# Tuning a nanobody against a LEA type 2 protein

The target was a LEA type 2 family protein from Bacteroidota, or possibly one domain of it: MLVITSCTSIKPLEYRGHSDFTISNLSGTPTIKTDIQLYNPNKSGIKLKSTEITVFVNAKELGNVILTEPVKIKGQSTFTLPFIFTTSYPKLAAVAISDLGGFLKGDDVPYSVDGYFIVQKFLYKKKIPFTFDDKVKKTNLKF

The binder began as this nanobody: QVQLQESGGGLVQPGGSLRLSCAASGTTDNLFALGWYRQAPGKERELVASIIGNVYREYAESVEGRFTISRDNVKNTLYLQMNSLKPEDTAMYYCRDFFWNSWGQGTQVTVSS

Structure prediction before any mutation:
């Protein structure tokens, strides 16, 4: 039996999809952007203050998500959240080069997201877990 | 998706130079990560050099200082300039597009007196 040690009544946000991924700033520190569609299953609204969320490709860390500003989310509603993270050429090389035809075969790039949203309710901050796996079509990566 | 064709291999004396080319055709709208591999007889294929974007280059220790990877985005062509060649550099050389995971058919480089 899994024991949940959180003292929160706040249910995790539910992943519902992503938009195209855009990769920019290729002469410096590559920056990746996408819009994530989420559902708030809680009856009341919550305020997202920040994130401790990491993106992985081929089980390798690519970068950490930055929340540019706090977001208020209505209860029992779907909303769109911009995910922005930076990476490095050594990390991109490790993903691309270490996969000798297995992981990057086909038309998709599988990825995973793991970490926490930092939410505020009343005067209290809580970490709620957030994790999912998905894939993006190679033709939907915009450079 | 993308088709790769190597050229420029041949027979050269130790200390000589060769320039390999890899022409890309087909779906070339995302040639973000490219590399050169080589395979000597009886050995596993090994990465020789890679270029990510237009700026990030890596080389195998055995060729650093002697080989230079470059690309021409107008011609969609990857190059490997090989200087100060040694008999140990004798191998079939392949280009690879990491993103589409495509390989060329190879070009032979032979370094012998």

The site spanned the target's helical residues from Tyr89 to Ile97, a neighboring strand, and loop residues including Lys138, Leu141 and Phe143. The nanobody's CDR2 lay against the helical surface, CDR1 reached Phe143, and CDR3 bridged helix and loop. Numbering is sequential along each chain and follows no antibody scheme.

Each design was made from the best one so far, called the parent. All structures and binding outcomes here were computed, not measured.

## 1. Tyr56Ile/Phe98Met

The Tyr56Ile/Phe98Met variant was predicted to bind far more weakly than the parent. Binder Tyr56 had rested against target Tyr89 and Pro90, and binder Phe98 against target Ala96 and Ile97. The variant could not be placed reliably. Losing two rings probably stripped support from the helical surface, though their effects could not be separated.

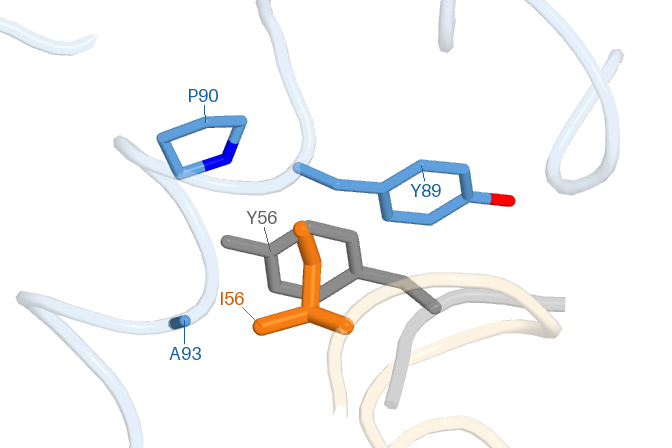
Tyr56Ile is shown with the old side chain in gray, the new one in orange, and target Tyr89, Pro90 and Ala93 in blue. The close-ups each come from a single predicted structure, whose polar contacts are dashed; the text follows the consensus of the predictions, so the two can differ.

## 2. Glu58Gln/Phe99Leu

Following Glu58Gln/Phe99Leu, the modelled complex was more stable, and this design became the parent. Binder Leu99 kept the backbone hydrogen bond to target Lys138 and the packing against Lys138 and Leu141. Binder Gln58 grazed target Ala93 and Ile97, whereas glutamate had made no lasting contact, and binder Trp100 gained target Thr139. Removing a charge near a hydrophobic surface may have helped, or leucine may have fitted better.

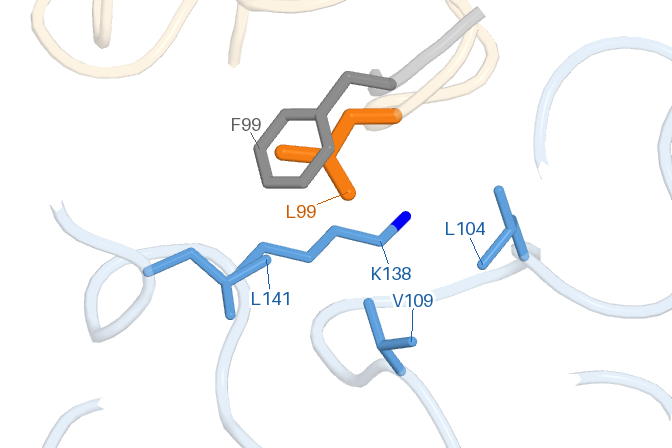
Phe99Leu is shown with target Leu104, Val109, Lys138 and Leu141.

## 3. Ile52Val/Asn101Ser

For Ile52Val/Asn101Ser, the prediction was essentially no change in affinity, so the parent stayed. Binder Val52 still reached target Tyr89 and Ala93 despite being a carbon shorter, and binder position 101 remained peripheral. A hydrogen bond from binder Arg96 to the backbone of target Asp99 disappeared without evident cost.

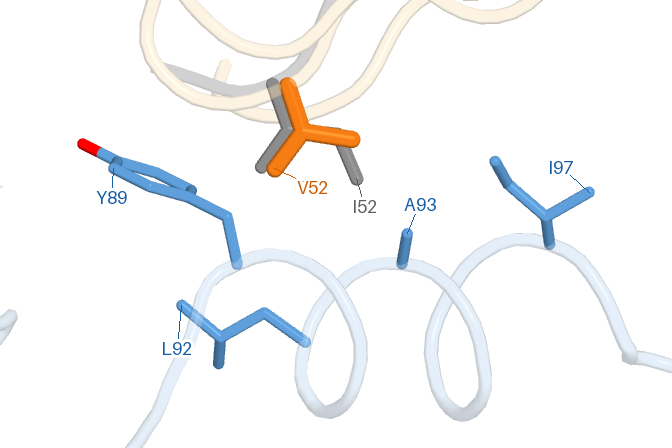
Ile52Val is shown with target Tyr89, Leu92, Ala93 and Ile97.

## 4. Phe32Leu/Trp100Thr

After Phe32Leu/Trp100Thr, predicted affinity was much lower. In CDR1, Phe32 had spanned target Leu26, Leu92 and Phe143, but leucine reached only Phe143. In CDR3, Trp100 had covered target Lys138 and Thr139, while threonine merely brushed Lys138, and binder Leu99 stopped packing there too. A broad ring can lie along lysine's hydrocarbon stem, a role threonine was probably too small to fill.

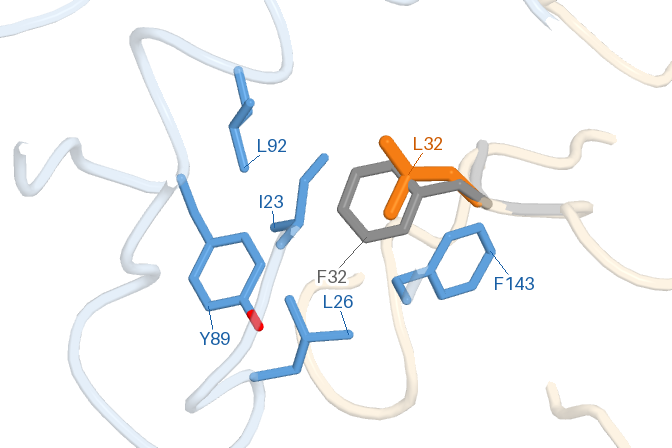
Phe32Leu is shown with target Leu26, Leu92 and Phe143.

## 5. Phe32Leu/Ser50Ala

Against the parent, Phe32Leu/Ser50Ala was about equivalent in computed binding and was not kept. Binder Leu32 again lost target Leu26 and Leu92, while Ala50 in CDR2 settled onto target Ile97, which serine had only skimmed. Either the leucine cost little or the new nonpolar contact offset it.

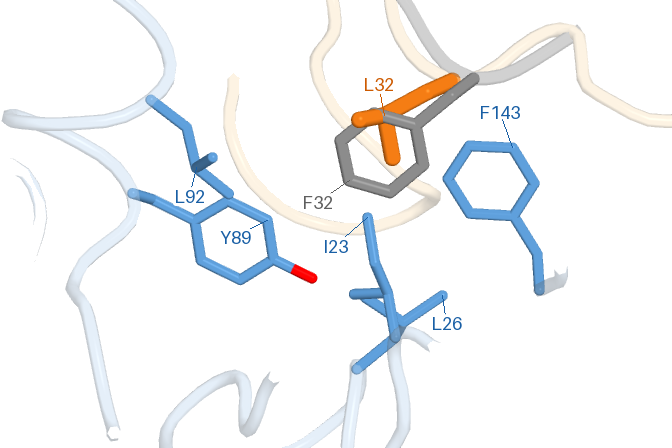
Phe32Leu appears beside target Ile23, Leu26, Leu92 and Phe143.

## 6. Phe32Leu/Val55Ser

The predicted outcome for Phe32Leu/Val55Ser, relative to the parent, was a loss of binding. Binder Leu32 retained only target Phe143, and Ser55 in CDR2 gave up valine's contact with target Tyr89. A small polar side chain probably covered that aromatic ring poorly, and no new packing compensated.

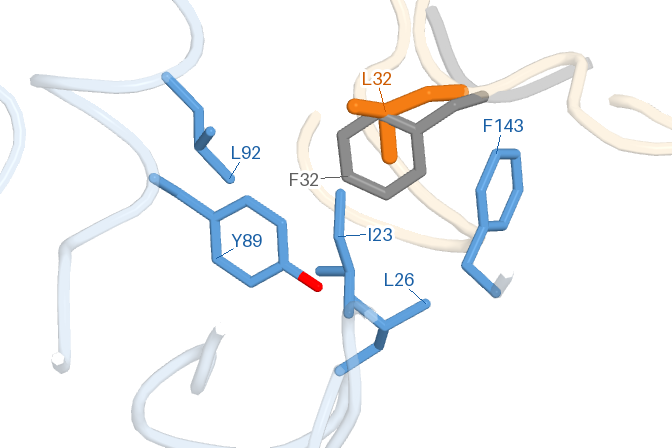
Phe32Leu is drawn with target Leu26, Tyr89, Leu92 and Phe143.

## 7. Gly53Lys/Leu99Lys

The Gly53Lys/Leu99Lys variant was expected to bind far more weakly than the parent. No dependable binding geometry emerged. Binder Gly53 had sat near target Tyr89, and binder Leu99 against target Lys138 and Leu141. Lysine at 99 would put positive charge beside another lysine and a hydrophobic patch, although either mutation could have been responsible.

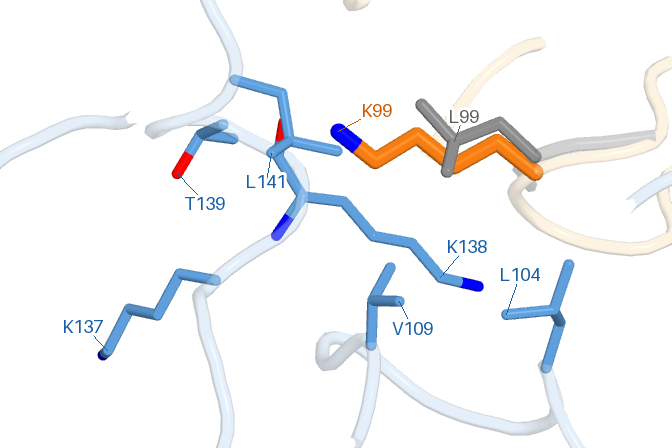
Leu99Lys is laid onto the parent's pose, with target Leu104, Val109, Lys138 and Leu141.

## 8. Val55Leu/Phe98Ile

Following Val55Leu/Phe98Ile, the modelled complex was far less stable. Binder Leu55 lost target Tyr89 despite being larger than valine. Binder Ile98 still met target Ala96 and Ile97, so the contacts did not fully explain so large a drop. Shape may matter at these positions, since both stayed hydrophobic.

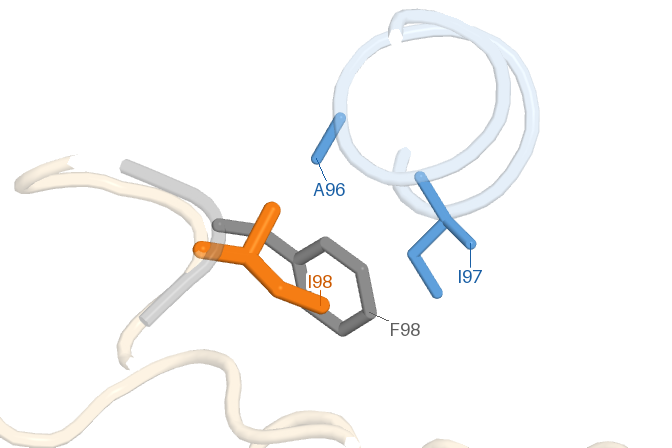
Phe98Ile is shown with target Ala96 and Ile97.

## 9. Leu99Phe/Trp100Gly

For Leu99Phe/Trp100Gly, the prediction was a large loss of affinity. Binder Gly100 had no side chain to cover target Lys138 and Thr139. Binder Phe99 touched target Ala96 and Leu141 but lacked the backbone hydrogen bond to Lys138. Phenylalanine had made that bond in the starting nanobody, so glycine was the likelier cause, perhaps by loosening CDR3.

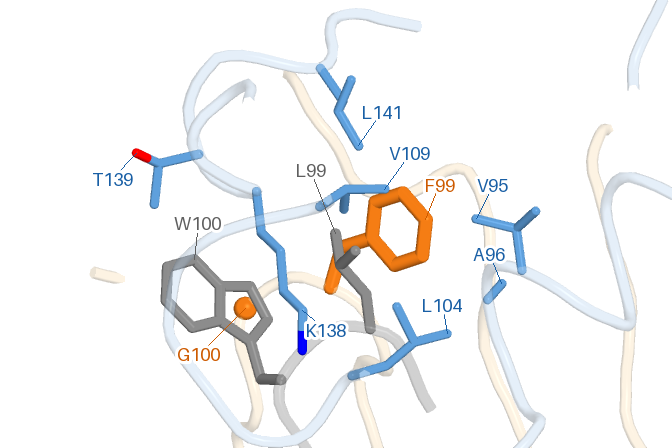
Leu99Phe and Trp100Gly are shown with target Ala96, Lys138, Thr139 and Leu141.

## 10. Asn30Gln/Ser50Trp

After Asn30Gln/Ser50Trp, computed affinity was lower. Lengthening binder residue 30 shifted its hydrogen bond from the backbone of target Lys138 to that of Leu141, and it left Phe143. Binder Trp50 engaged target Ala93 and Ile97, but binder Tyr56 came off target Pro90. The bulky ring may have nudged CDR2, or the longer amide may have fitted less well.

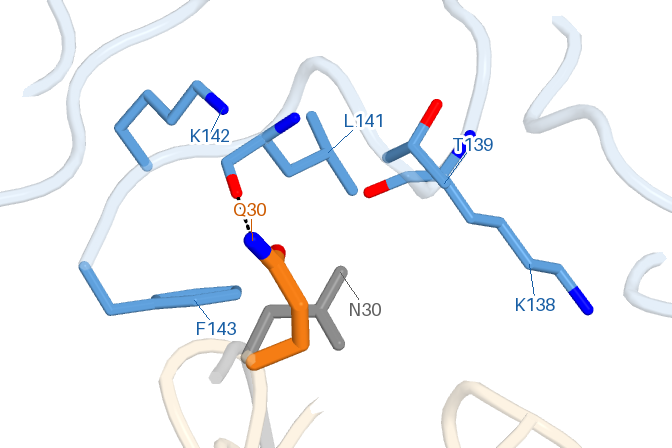
Asn30Gln is shown with target Lys138, Leu141 and Phe143.

## 11. Arg96Lys/Asn101Ile

Against the parent, Arg96Lys/Asn101Ile was roughly equivalent in predicted binding and was not carried forward. Binder Lys96 lost arginine's hydrogen bond to target Asp99 and its packing against target Leu100, while binder Ile101 gained a hold on target Leu104. These CDR3 changes may have cancelled, or neither mattered much.

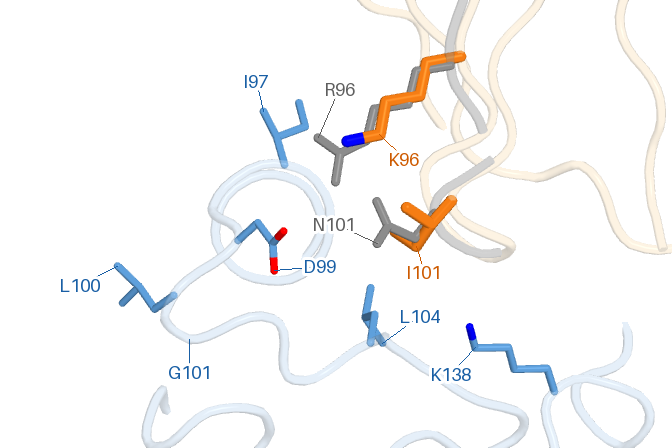
Arg96Lys and Asn101Ile are shown with target Asp99, Leu100 and Leu104.

## 12. Phe32Leu/Tyr56Trp

The modelled outcome for Phe32Leu/Tyr56Trp, compared with the parent, was a loss of binding. Binder Trp56 kept target Tyr89 and Pro90, while binder Leu32 again held only Phe143. Binder Ile52 picked up target Leu92 and Ile97, apparently too little to offset the smaller residue at 32 or a poorer fit at 56.

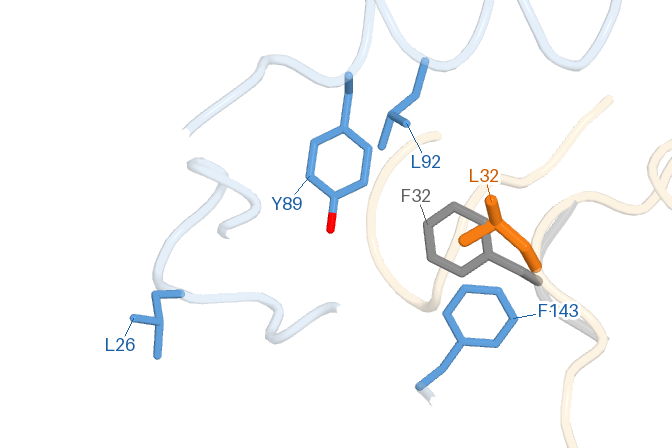
Phe32Leu appears with target Leu26, Tyr89, Leu92 and Phe143.

## 13. Tyr56Leu/Arg96Ser

The Tyr56Leu/Arg96Ser variant was predicted to bind much more weakly than the parent, and its placement was uncertain. Binder Arg96's contacts had been lost without net harm in design 11. That pointed tentatively to the removal of binder Tyr56's ring from target Tyr89 and Pro90.

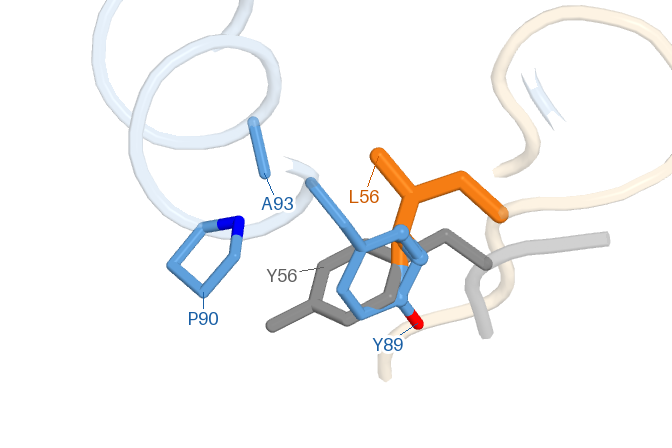
Tyr56Leu is shown with target Tyr89, Pro90 and Ala93.

## 14. Tyr56Leu/Phe98Met

Following Tyr56Leu/Phe98Met, the computed complex was far less stable, with no trustworthy arrangement to inspect. As in design 1, two binder rings facing the helical surface were gone. Flat aromatic faces pack well against tyrosine, proline and alanine, and the replacements probably could not reproduce that fit.

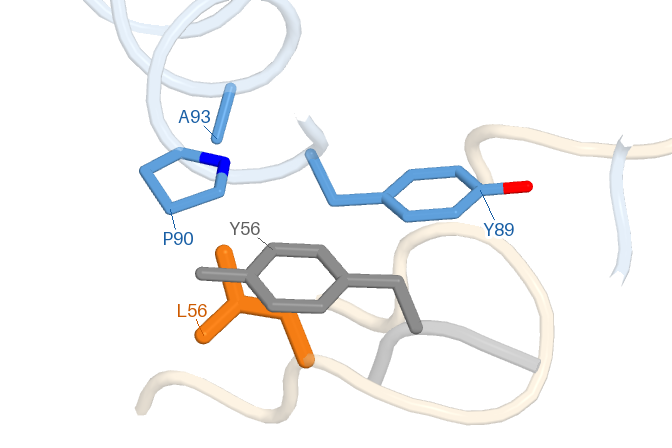
Tyr56Leu is drawn beside target Tyr89, Pro90 and Ala93.

## 15. Ser50Phe/Gly53Met

For Ser50Phe/Gly53Met, the prediction was a gain of affinity, and both mutations were kept. Binder Phe50 covered target Ala93, Ala96 and Ile97, where serine had hardly reached Ile97. Binder Met53 extended to target Ile23 and Ser24, whereas glycine had only grazed Tyr89. Binder Val55 added target Asn25, and binder Phe32 traded target Leu26 for Ile23. Both new side chains plausibly buried underused surface, but neither was tested alone.

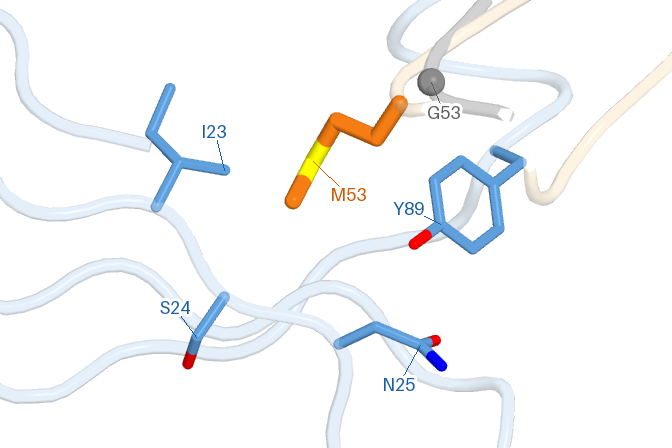
Gly53Met is shown with target Ile23, Ser24, Asn25 and Tyr89.

## What this target wants from a binder

The best design was design 15, carrying Ser50Phe/Gly53Met/Glu58Gln/Phe99Leu. It was predicted to bind far better than the starting nanobody, with moderate confidence in the modelled interface.

Its sequence was: QVQLQESGGGLVQPGGSLRLSCAASGTTDNLFALGWYRQAPGKERELVAFIIMNVYRQYAESVEGRFTISRDNVKNTLYLQMNSLKPEDTAMYYCRDFLWNSWGQGTQVTVSS

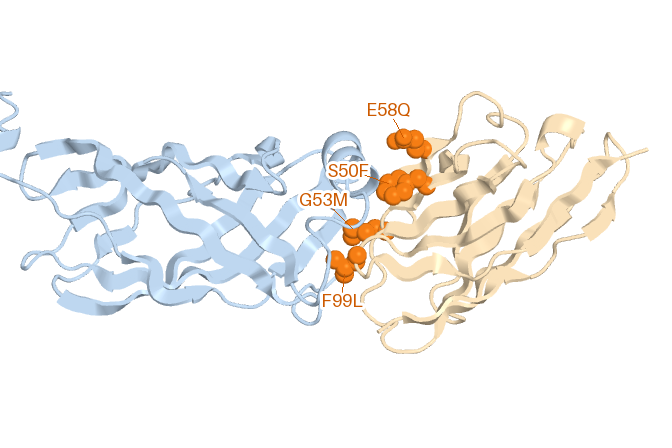
The final complex is shown with the target in pale blue, the binder in pale orange, and side chains that differ from the start as orange spheres.

The predictions favor broad hydrophobic cover of the target from Tyr89 to Ile97. Binder Phe50, Tyr56 and Phe98 supplied rings there, supported by aliphatic Leu47, Ile52 and Val55, while flexible Met53 reached the adjacent strand. Against the target loop from Lys138 to Phe143, they favor a short hydrogen-bonding amide at binder position 30, phenylalanine at 32, a hydrophobic residue such as leucine at 99, and tryptophan at 100. Binder positions 52, 96 and 101 appeared to tolerate some change.

They disfavor removing the rings at 56, 98 or 100, or placing lysines at 53 and 99. Size alone was no guide, since the designs with Trp50, Leu55 or Trp56 all lost predicted affinity. Because every mutation came with a partner, these preferences for single positions remain inferences.